# Reading a nanobody interface with a cupin protein

The target is a cupin type-2 domain-containing protein. Its site combines strands and neighbouring loops, which the nanobody meets mainly through its CDR2 and CDR3 loops.

Target sequence: MLMQLNGVGVANVTFEPACRNNWHIHYGEKGGGQILLVTGGRGWYQEWGKEAQVLHAGDVVAIPVGVKHWHGAAKDSWFAHIAIEVPGENTSNEWLEPVSEEEYKKLK

Starting nanobody: DVQLVESGGGLVQPGGSLRLSCAASGFTIGSRATGWFRQAPGKEREFIGSITARGGRAFYAVSEKGRFTISRDNSKNTLYLQMNSLRPEDTAVYYCAALRDVYPSNVKYYWGQGTLVTVSS

The predicted pose of the binder on its target:
Amino acid sequence: MLMQLNGVGVANVTFEPACRNNWHIHYGEKGGGQILLVTGGRGWYQEWGKEAQVLHAGDVVAIPVGVKHWHGAAKDSWFAHIAIEVPGENTSNEWLEPVSEEEYKKLK
Amino acid sequence: DVQLVESGGGLVQPGGSLRLSCAASGFTIGSRATGWFRQAPGKEREFIGSITARGGRAFYAVSEKGRFTISRDNSKNTLYLQMNSLRPEDTAVYYCAALRDVYPSNVKYYWGQGTLVTVSS
């Protein structure tokens, strides 16, 4: 559920094993983007064109505006994180294609 | 009604080039993310690349590294795929797609009917 205070949105997110969001971009000016605070399980964060980064509890990911990325659970583990919506002007999200099943299966 | 119609496919020699077109109707080409997929015989439909609605930024699958270019012409309401250095492995039906409905973990597309590209000596 998303909470807000003074423009700062916070959500507690949980993914079942193998569940992940599509590739997407956060937009915004004078701020924007998202911070993930991993609270449990094992997951992945990947920016387009880079190798995926494994995530465990205690990890923090800063997702800049304009970066095509995805995150979600590992194939054999649940994954949970706090999402913090960084305040900014004209913020929005553009959701794109699903993560390739072929490439996802290569992740351990 | 939204329609996407691909054209420009055909037979081409290895190392050759081909430009595919996708004429859009029922929406303005820049109002949705659009892109190209292909499907070789016996394989699943494979993402080639896309161009974002906001900002018109193109993103390409790693396997197409540097050989393909996606562009759009808003005045003709048309999406293009320029393919260079073609290989027999590029033989497939090429599909134009536009995002229809999107959610964080679900997406639906409008699809064209496809255009066949055959790369053969």
């Amino acid at each position: 559920m998303l909470m807000q205070l003074n423009g700062v949105g916070v959500a507690n997110v949980t993914f079942e094993p193998a569940c992940r969001n599509n590739w997407h971009i956060h937009y915004g000016e004078k701020g924007g983007g998202q911070i993930l605070l991993v609270t449990g399980g094992r997951g992945w964060y990947q920016e387009w064109g880079k190798e995926a980064q494994v995530l465990h509890a205690g990890d923090v990911v800063a997702i800049p505006v304009g970066v095509k990325h995805w995150h979600g659970a590992a194939k054999d583990s649940w994954f949970a994180h706090i999402a913090i919506e960084v305040p900014g002007e004209n913020t929005s999200n553009e959701w794109l294609e699903p993560v390739s099943e072929e490439e996802y299966k290569k992740l351990k | 009604d939204v329609q996407l119609v691909e054209s420009g496919g055909g037979l081409v020699q290895p190392g050759g080039s081909l430009r595919l077109s996708c004429a859009a109707s029922g929406f303005t080409i820049g109002s949705r993310a659009t892109g190209w997929f292909r499907q070789a015989p016996g394989k699943e439909r494979e993402f080639i690349g896309s161009i974002t609605a906001r900002g018109g930024r193109a993103f390409y699958a790693v396997s197409e590294k540097g050989r393909f270019t996606i562009s759009r012409d808003n005045s003709k309401n048309t999406l293009y795929l320029q393919m260079n250095s073609l290989r027999p492995e590029d033989t497939a039906v090429y599909y134009c797609a536009a995002l229809r409905d999107v959610y964080p973990s679900n997406v639906k597309y409008y699809w064209g009917q496809g255009t066949l590209v055959t790369v053969s000596s």

Every effect on binding described here comes from a calculation on computed structures, not from a measurement. Each mutant is made from the baseline, the best design so far. Substituted residues belong to the binder and their contact partners to the target; numbering is sequential along each chain, with no antibody scheme.

## 1. Arg54Tyr and Phe59Trp

In CDR2, Arg54 lies against Tyr27 and hydrogen-bonds to Tyr27, Ser92 and Glu94, while Phe59 rests on Ile25, Trp48 and Lys68. What happens with tyrosine and tryptophan in their places?

The modelled interface deteriorates sharply, and no reliable pose emerges. Lost polar contact or crowding could be responsible.

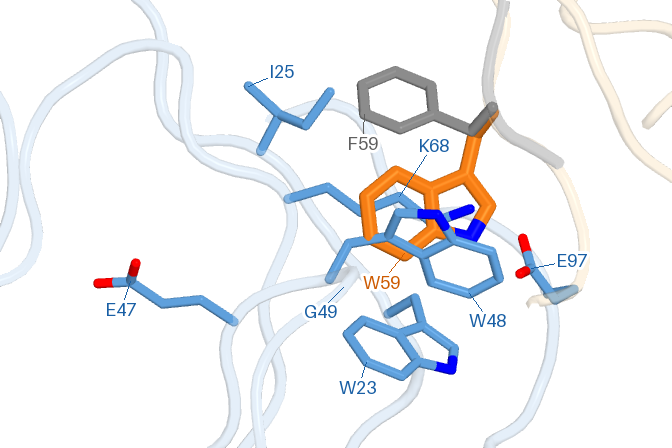
Phe59Trp laid onto the baseline pose, with the old side chain gray, the new one orange and target residues, including Ile25, Trp48 and Lys68, blue. Only one of the repeated predictions is pictured each time, with dashes for its possible hydrogen bonds; only those that persist from model to model count as bonds in the text.

## 2. Gly55Ile and Val107Thr

Gly55 in CDR2 has no steady partner, and Val107 in CDR3 leans on Pro98. How does added bulk at the first combine with a hydroxyl at the second?

Computed binding goes down, and the pose is uncertain. Isoleucine may strain the loop, or threonine may suit the nonpolar proline less well.

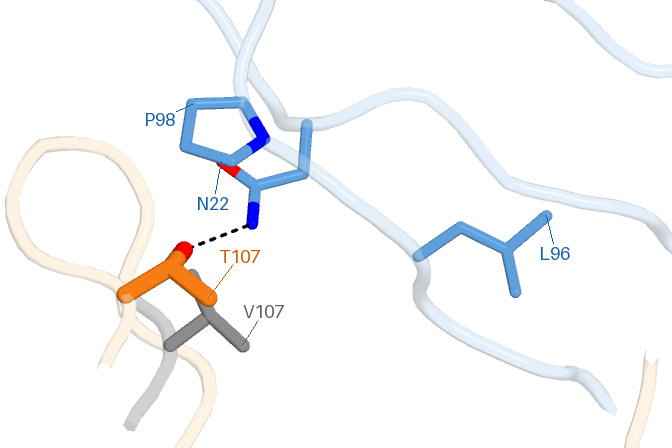
Val107Thr beside target Asn22, Leu96 and Pro98.

## 3. Tyr103Ile and Pro104Val

Both CDR3 residues hydrogen-bond to Asn22 through their backbones, and Pro104 also touches Trp95. What do two branched side chains do here?

This mutant underperforms in silico and cannot be placed with confidence. Branching near the backbone may disturb the loop's shape.

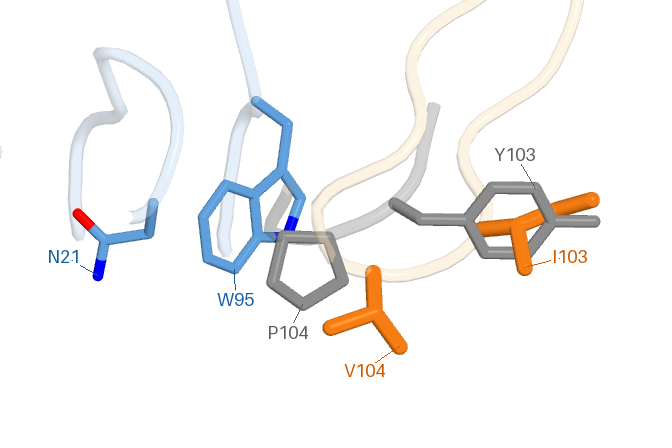
Tyr103Ile and Pro104Val with target Asn21 and Trp95.

## 4. Ala53Ser and Arg57Leu

In CDR2, the backbone of Ala53 hydrogen-bonds to Glu94, and Arg57 bonds to the backbone of Gly66. What follows from adding a hydroxyl and removing a charge?

Predicted affinity is about the same, so the baseline stays. Ser53 keeps the backbone bond, while Leu57 only grazes Ile25 and Gly66, suggesting that the arginine's bond matters little.

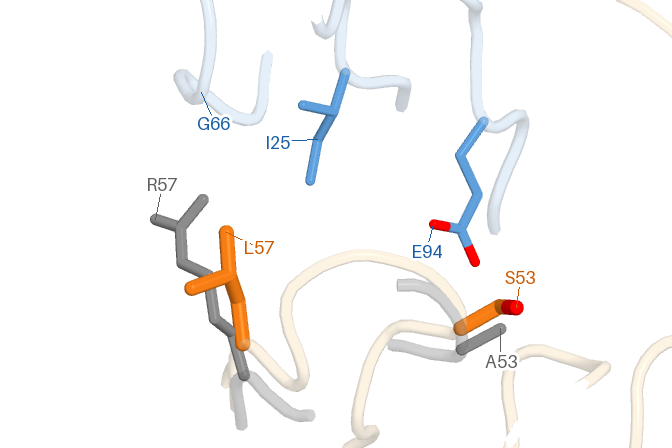
Ala53Ser and Arg57Leu near target Ile25, Gly66 and Glu94.

## 5. Ala53Asn and Phe59Trp

Ala53 bonds to Glu94, and Phe59 covers Ile25, Trp48 and Lys68. What if both side chains grow?

The modelled interaction gets much weaker, with no dependable pose. Trp59 now features in two large losses, which casts suspicion on it without isolating it.

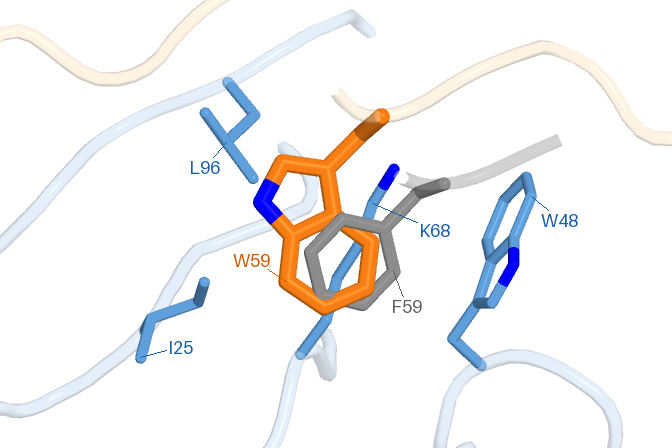
Phe59Trp among target Ile25, Trp48, Lys68 and Leu96.

## 6. Thr52Asn and Tyr103Pro

Thr52 in CDR2 sits against Glu94, and the backbone of Tyr103 bonds to Asn22. How do an amide and a rigid ring compare?

Computed binding goes down steeply, leaving the pose unresolved. Proline restricts the backbone and lacks an amide hydrogen, which may matter near Asn22, though Asn52 could also contribute.

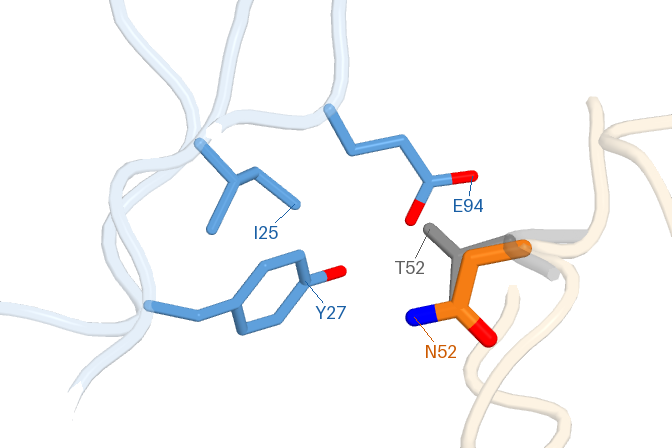
Thr52Asn laid onto the baseline pose, near target Ile25, Tyr27 and Glu94.

## 7. Tyr103Ile

Tyr103 reaches Asn22 only through its backbone. Does changing just its side chain matter?

Predicted affinity decreases, and no trustworthy pose results. With no steady ring contact to lose, the likelier cause is that isoleucine favors an unsuitable backbone shape.

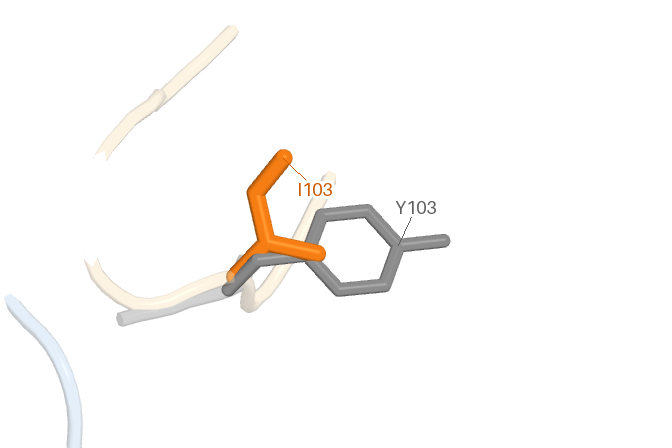
Tyr103Ile, with no target residue close enough to be drawn.

## 8. Val102Ala and Tyr103Gly

Val102 in CDR3 rests on Trp95, next to the bond between Tyr103 and Asn22. What if both side chains shrink?

The modelled interface improves greatly, and this mutant becomes the baseline. Ala102 and Gly103 keep the same partners, so contacts alone do not explain the gain. Less bulk and more backbone freedom may let the loop settle better.

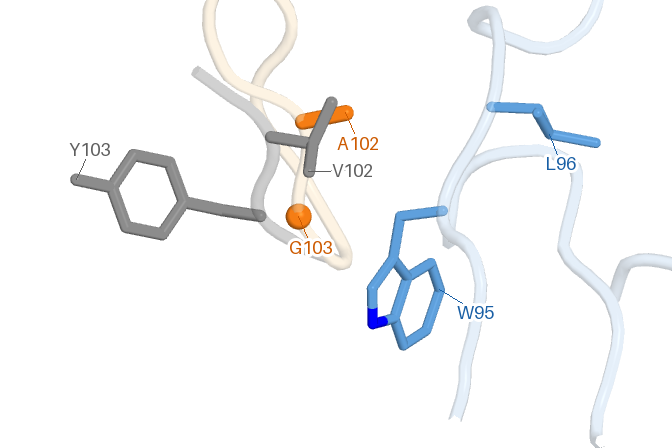
Val102Ala and Tyr103Gly beside target Trp95 and Leu96.

## 9. Ala53Tyr and Ala102Trp

Ala53 makes its backbone bond to Glu94, and Ala102 touches Trp95. How do large aromatic rings fare at these positions?

They underperform badly in silico, and the binder's placement becomes unclear. One or both positions probably lack the room.

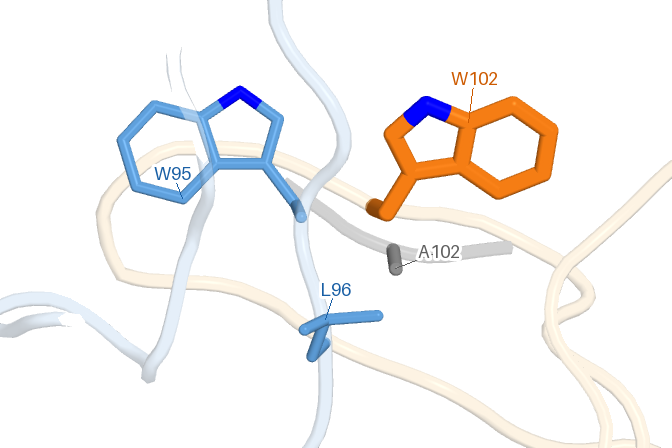
Ala102Trp beside target Trp95 and Leu96.

## 10. Phe59Val

Phe59 spans Ile25, Trp48 and Lys68. What does a smaller hydrophobic residue make of that patch?

Predicted affinity decreases sharply, with no convincing pose. Valine is probably too short to cover it. Given the tryptophan mutants, phenylalanine appears well matched in size.

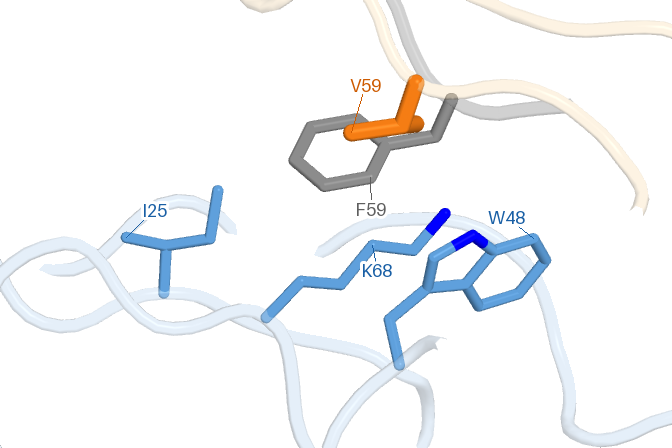
Phe59Val facing target Ile25, Trp48 and Lys68.

## 11. Leu99Ile

Leu99 in CDR3 lies against Leu96. Does moving the side chain's branch point change anything?

Computed binding goes up, and Ile99 is carried forward. Its partner is still Leu96, so the cause may be a subtler matter of fit or backbone preference.

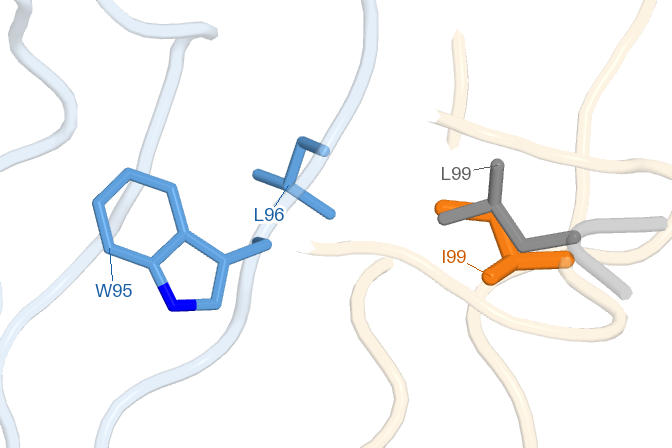
Leu99Ile next to target Trp95 and Leu96.

## 12. Gly103Glu and Pro104Gln

Gly103 and Pro104 hold Asn22 by backbone hydrogen bonds, with the proline against Trp95. What comes of two long polar replacements?

The modelled interaction gets weaker, although those contacts all persist. Glycine and proline may favor the required turn in a way their replacements do not.

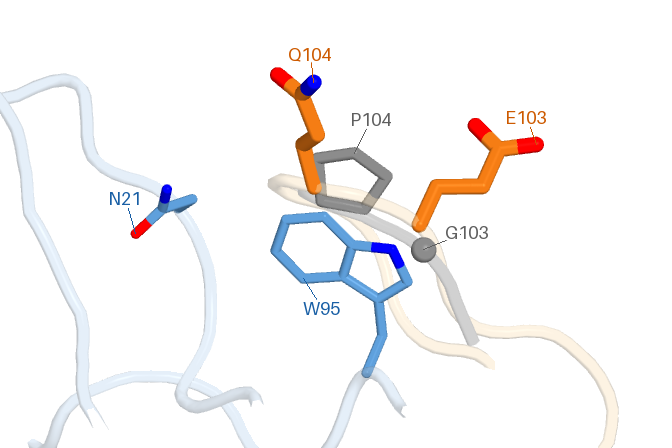
Gly103Glu and Pro104Gln with target Asn21 and Trp95.

## 13. Arg57Asn and Ser105Trp

Arg57 bonds to the backbone of Gly66, while Ser105 in CDR3 only brushes Asn22. What if the first shortens and the second grows?

The mutant outperforms the baseline in silico, and both substitutions are kept. Asn57 has no steady partner, but Trp105 lies across Phe15, Cys19, Arg20 and Asn21. The surface its broad ring buries plausibly explains the gain, though neither change is tested alone.

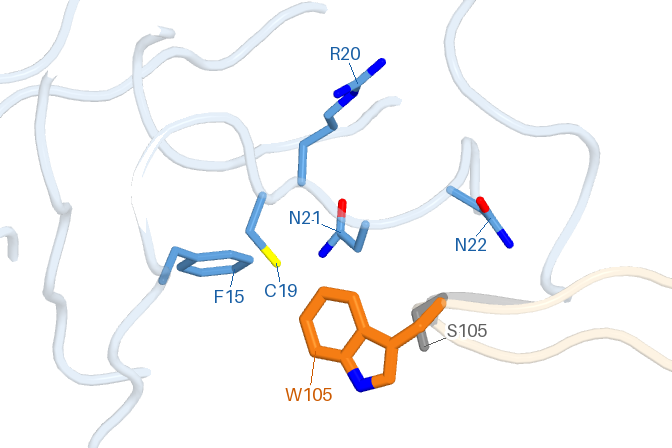
Ser105Trp with target Phe15, Cys19, Arg20, Asn21 and Asn22.

## 14. Ala33Tyr and Ile99Phe

Ala33 in CDR1 scarcely reaches Glu94 and Leu96, and Ile99 rests on Leu96. How does this strand receive two aromatic rings?

The modelled interface deteriorates. Tyr33 hydrogen-bonds to Lys68 and Glu97, and both rings touch Leu96 and Glu97, but binder Trp105 loses target Cys19. The bulk may shift the binder, at a cost the new contacts cannot repay.

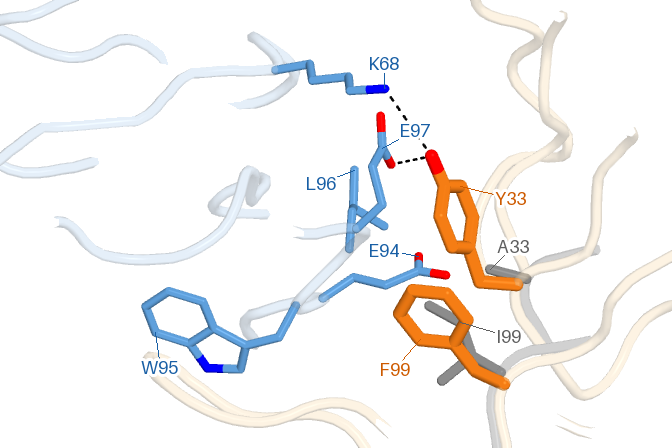
Ala33Tyr and Ile99Phe near target Lys68, Glu94, Leu96 and Glu97.

## 15. Ala102Val and Pro104Ile

Both residues touch Trp95, and Pro104 also bonds backbone to backbone with Asn22. What happens when valine returns alongside an isoleucine?

Computed binding goes far down. Those contacts survive and Ile104 adds Asn21, yet binder Trp105 again loses target Cys19. A reshaped CDR3 may be seating the tryptophan less well.

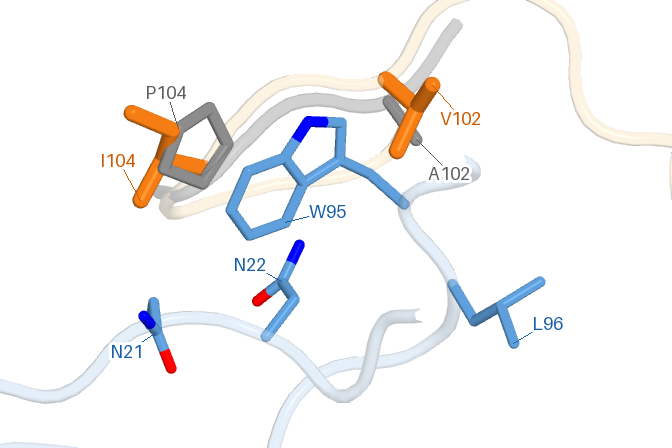
Ala102Val and Pro104Ile with target Asn21, Asn22, Trp95 and Leu96.

## 16. Ala58Thr and Ala102Val

Ala58 in CDR2 makes no lasting contact, and Ala102 sits on Trp95. How do threonine and valine fare with the binder's Pro104 intact?

Predicted affinity decreases. Thr58 finds no steady partner, while Val102 touches Leu96 as well as Trp95. This fits a preference for alanine at 102, although Thr58 may contribute, and hints that Pro104Ile deepens the previous mutant's loss.

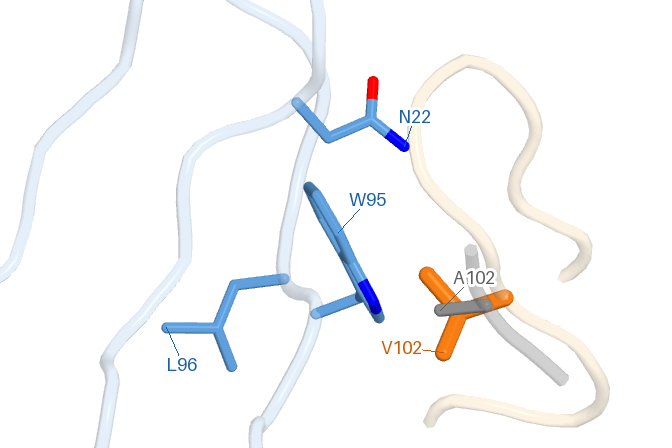
Ala102Val near target Asn22, Trp95 and Leu96.

## What this target wants

The best design is mutant 13, carrying Arg57Asn, Leu99Ile, Val102Ala, Tyr103Gly and Ser105Trp. It far outperforms the start in silico, and its interface is confidently predicted.

Final nanobody: DVQLVESGGGLVQPGGSLRLSCAASGFTIGSRATGWFRQAPGKEREFIGSITARGGNAFYAVSEKGRFTISRDNSKNTLYLQMNSLRPEDTAVYYCAAIRDAGPWNVKYYWGQGTLVTVSS

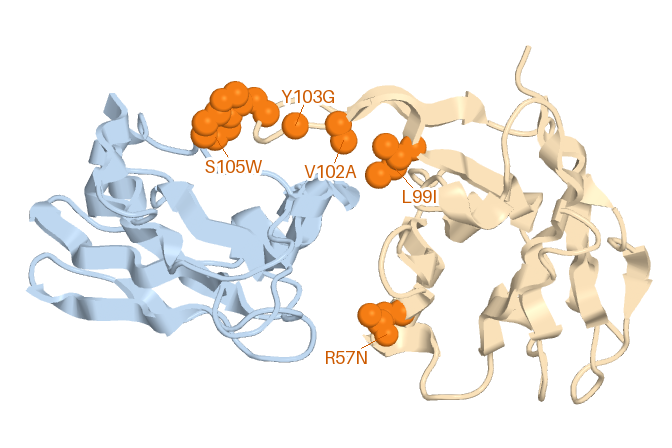
The final complex, with the target pale blue, the binder pale orange and side chains that differ from the start as orange spheres.

In and around CDR2, the predictions favor a binder with Phe59 on the target's Ile25, Trp48 and Lys68, a small residue at 53 whose backbone bonds to Glu94, and Arg54 bonding to Tyr27, Asn90, Ser92 and Glu94. The arginine at 57 seems dispensable. Framework residues Phe47 and Tyr60 also meet target Trp48, but are never varied.

In CDR3, they favor Ile99 against target Leu96, Val107 against target Pro98, and a compact Ala102, Gly103, Pro104 stretch that rests on target Trp95 and offers its backbone to Asn22. Beside it, a broad ring at binder position 105 covers the target patch around Phe15.

The predictions argue against resizing Phe59 or placing isoleucine at 103. Less certainly, because the substitutions come in pairs, they also discourage replacing Pro104 and adding bulk at 53, at 102, or at 33 and 99 together.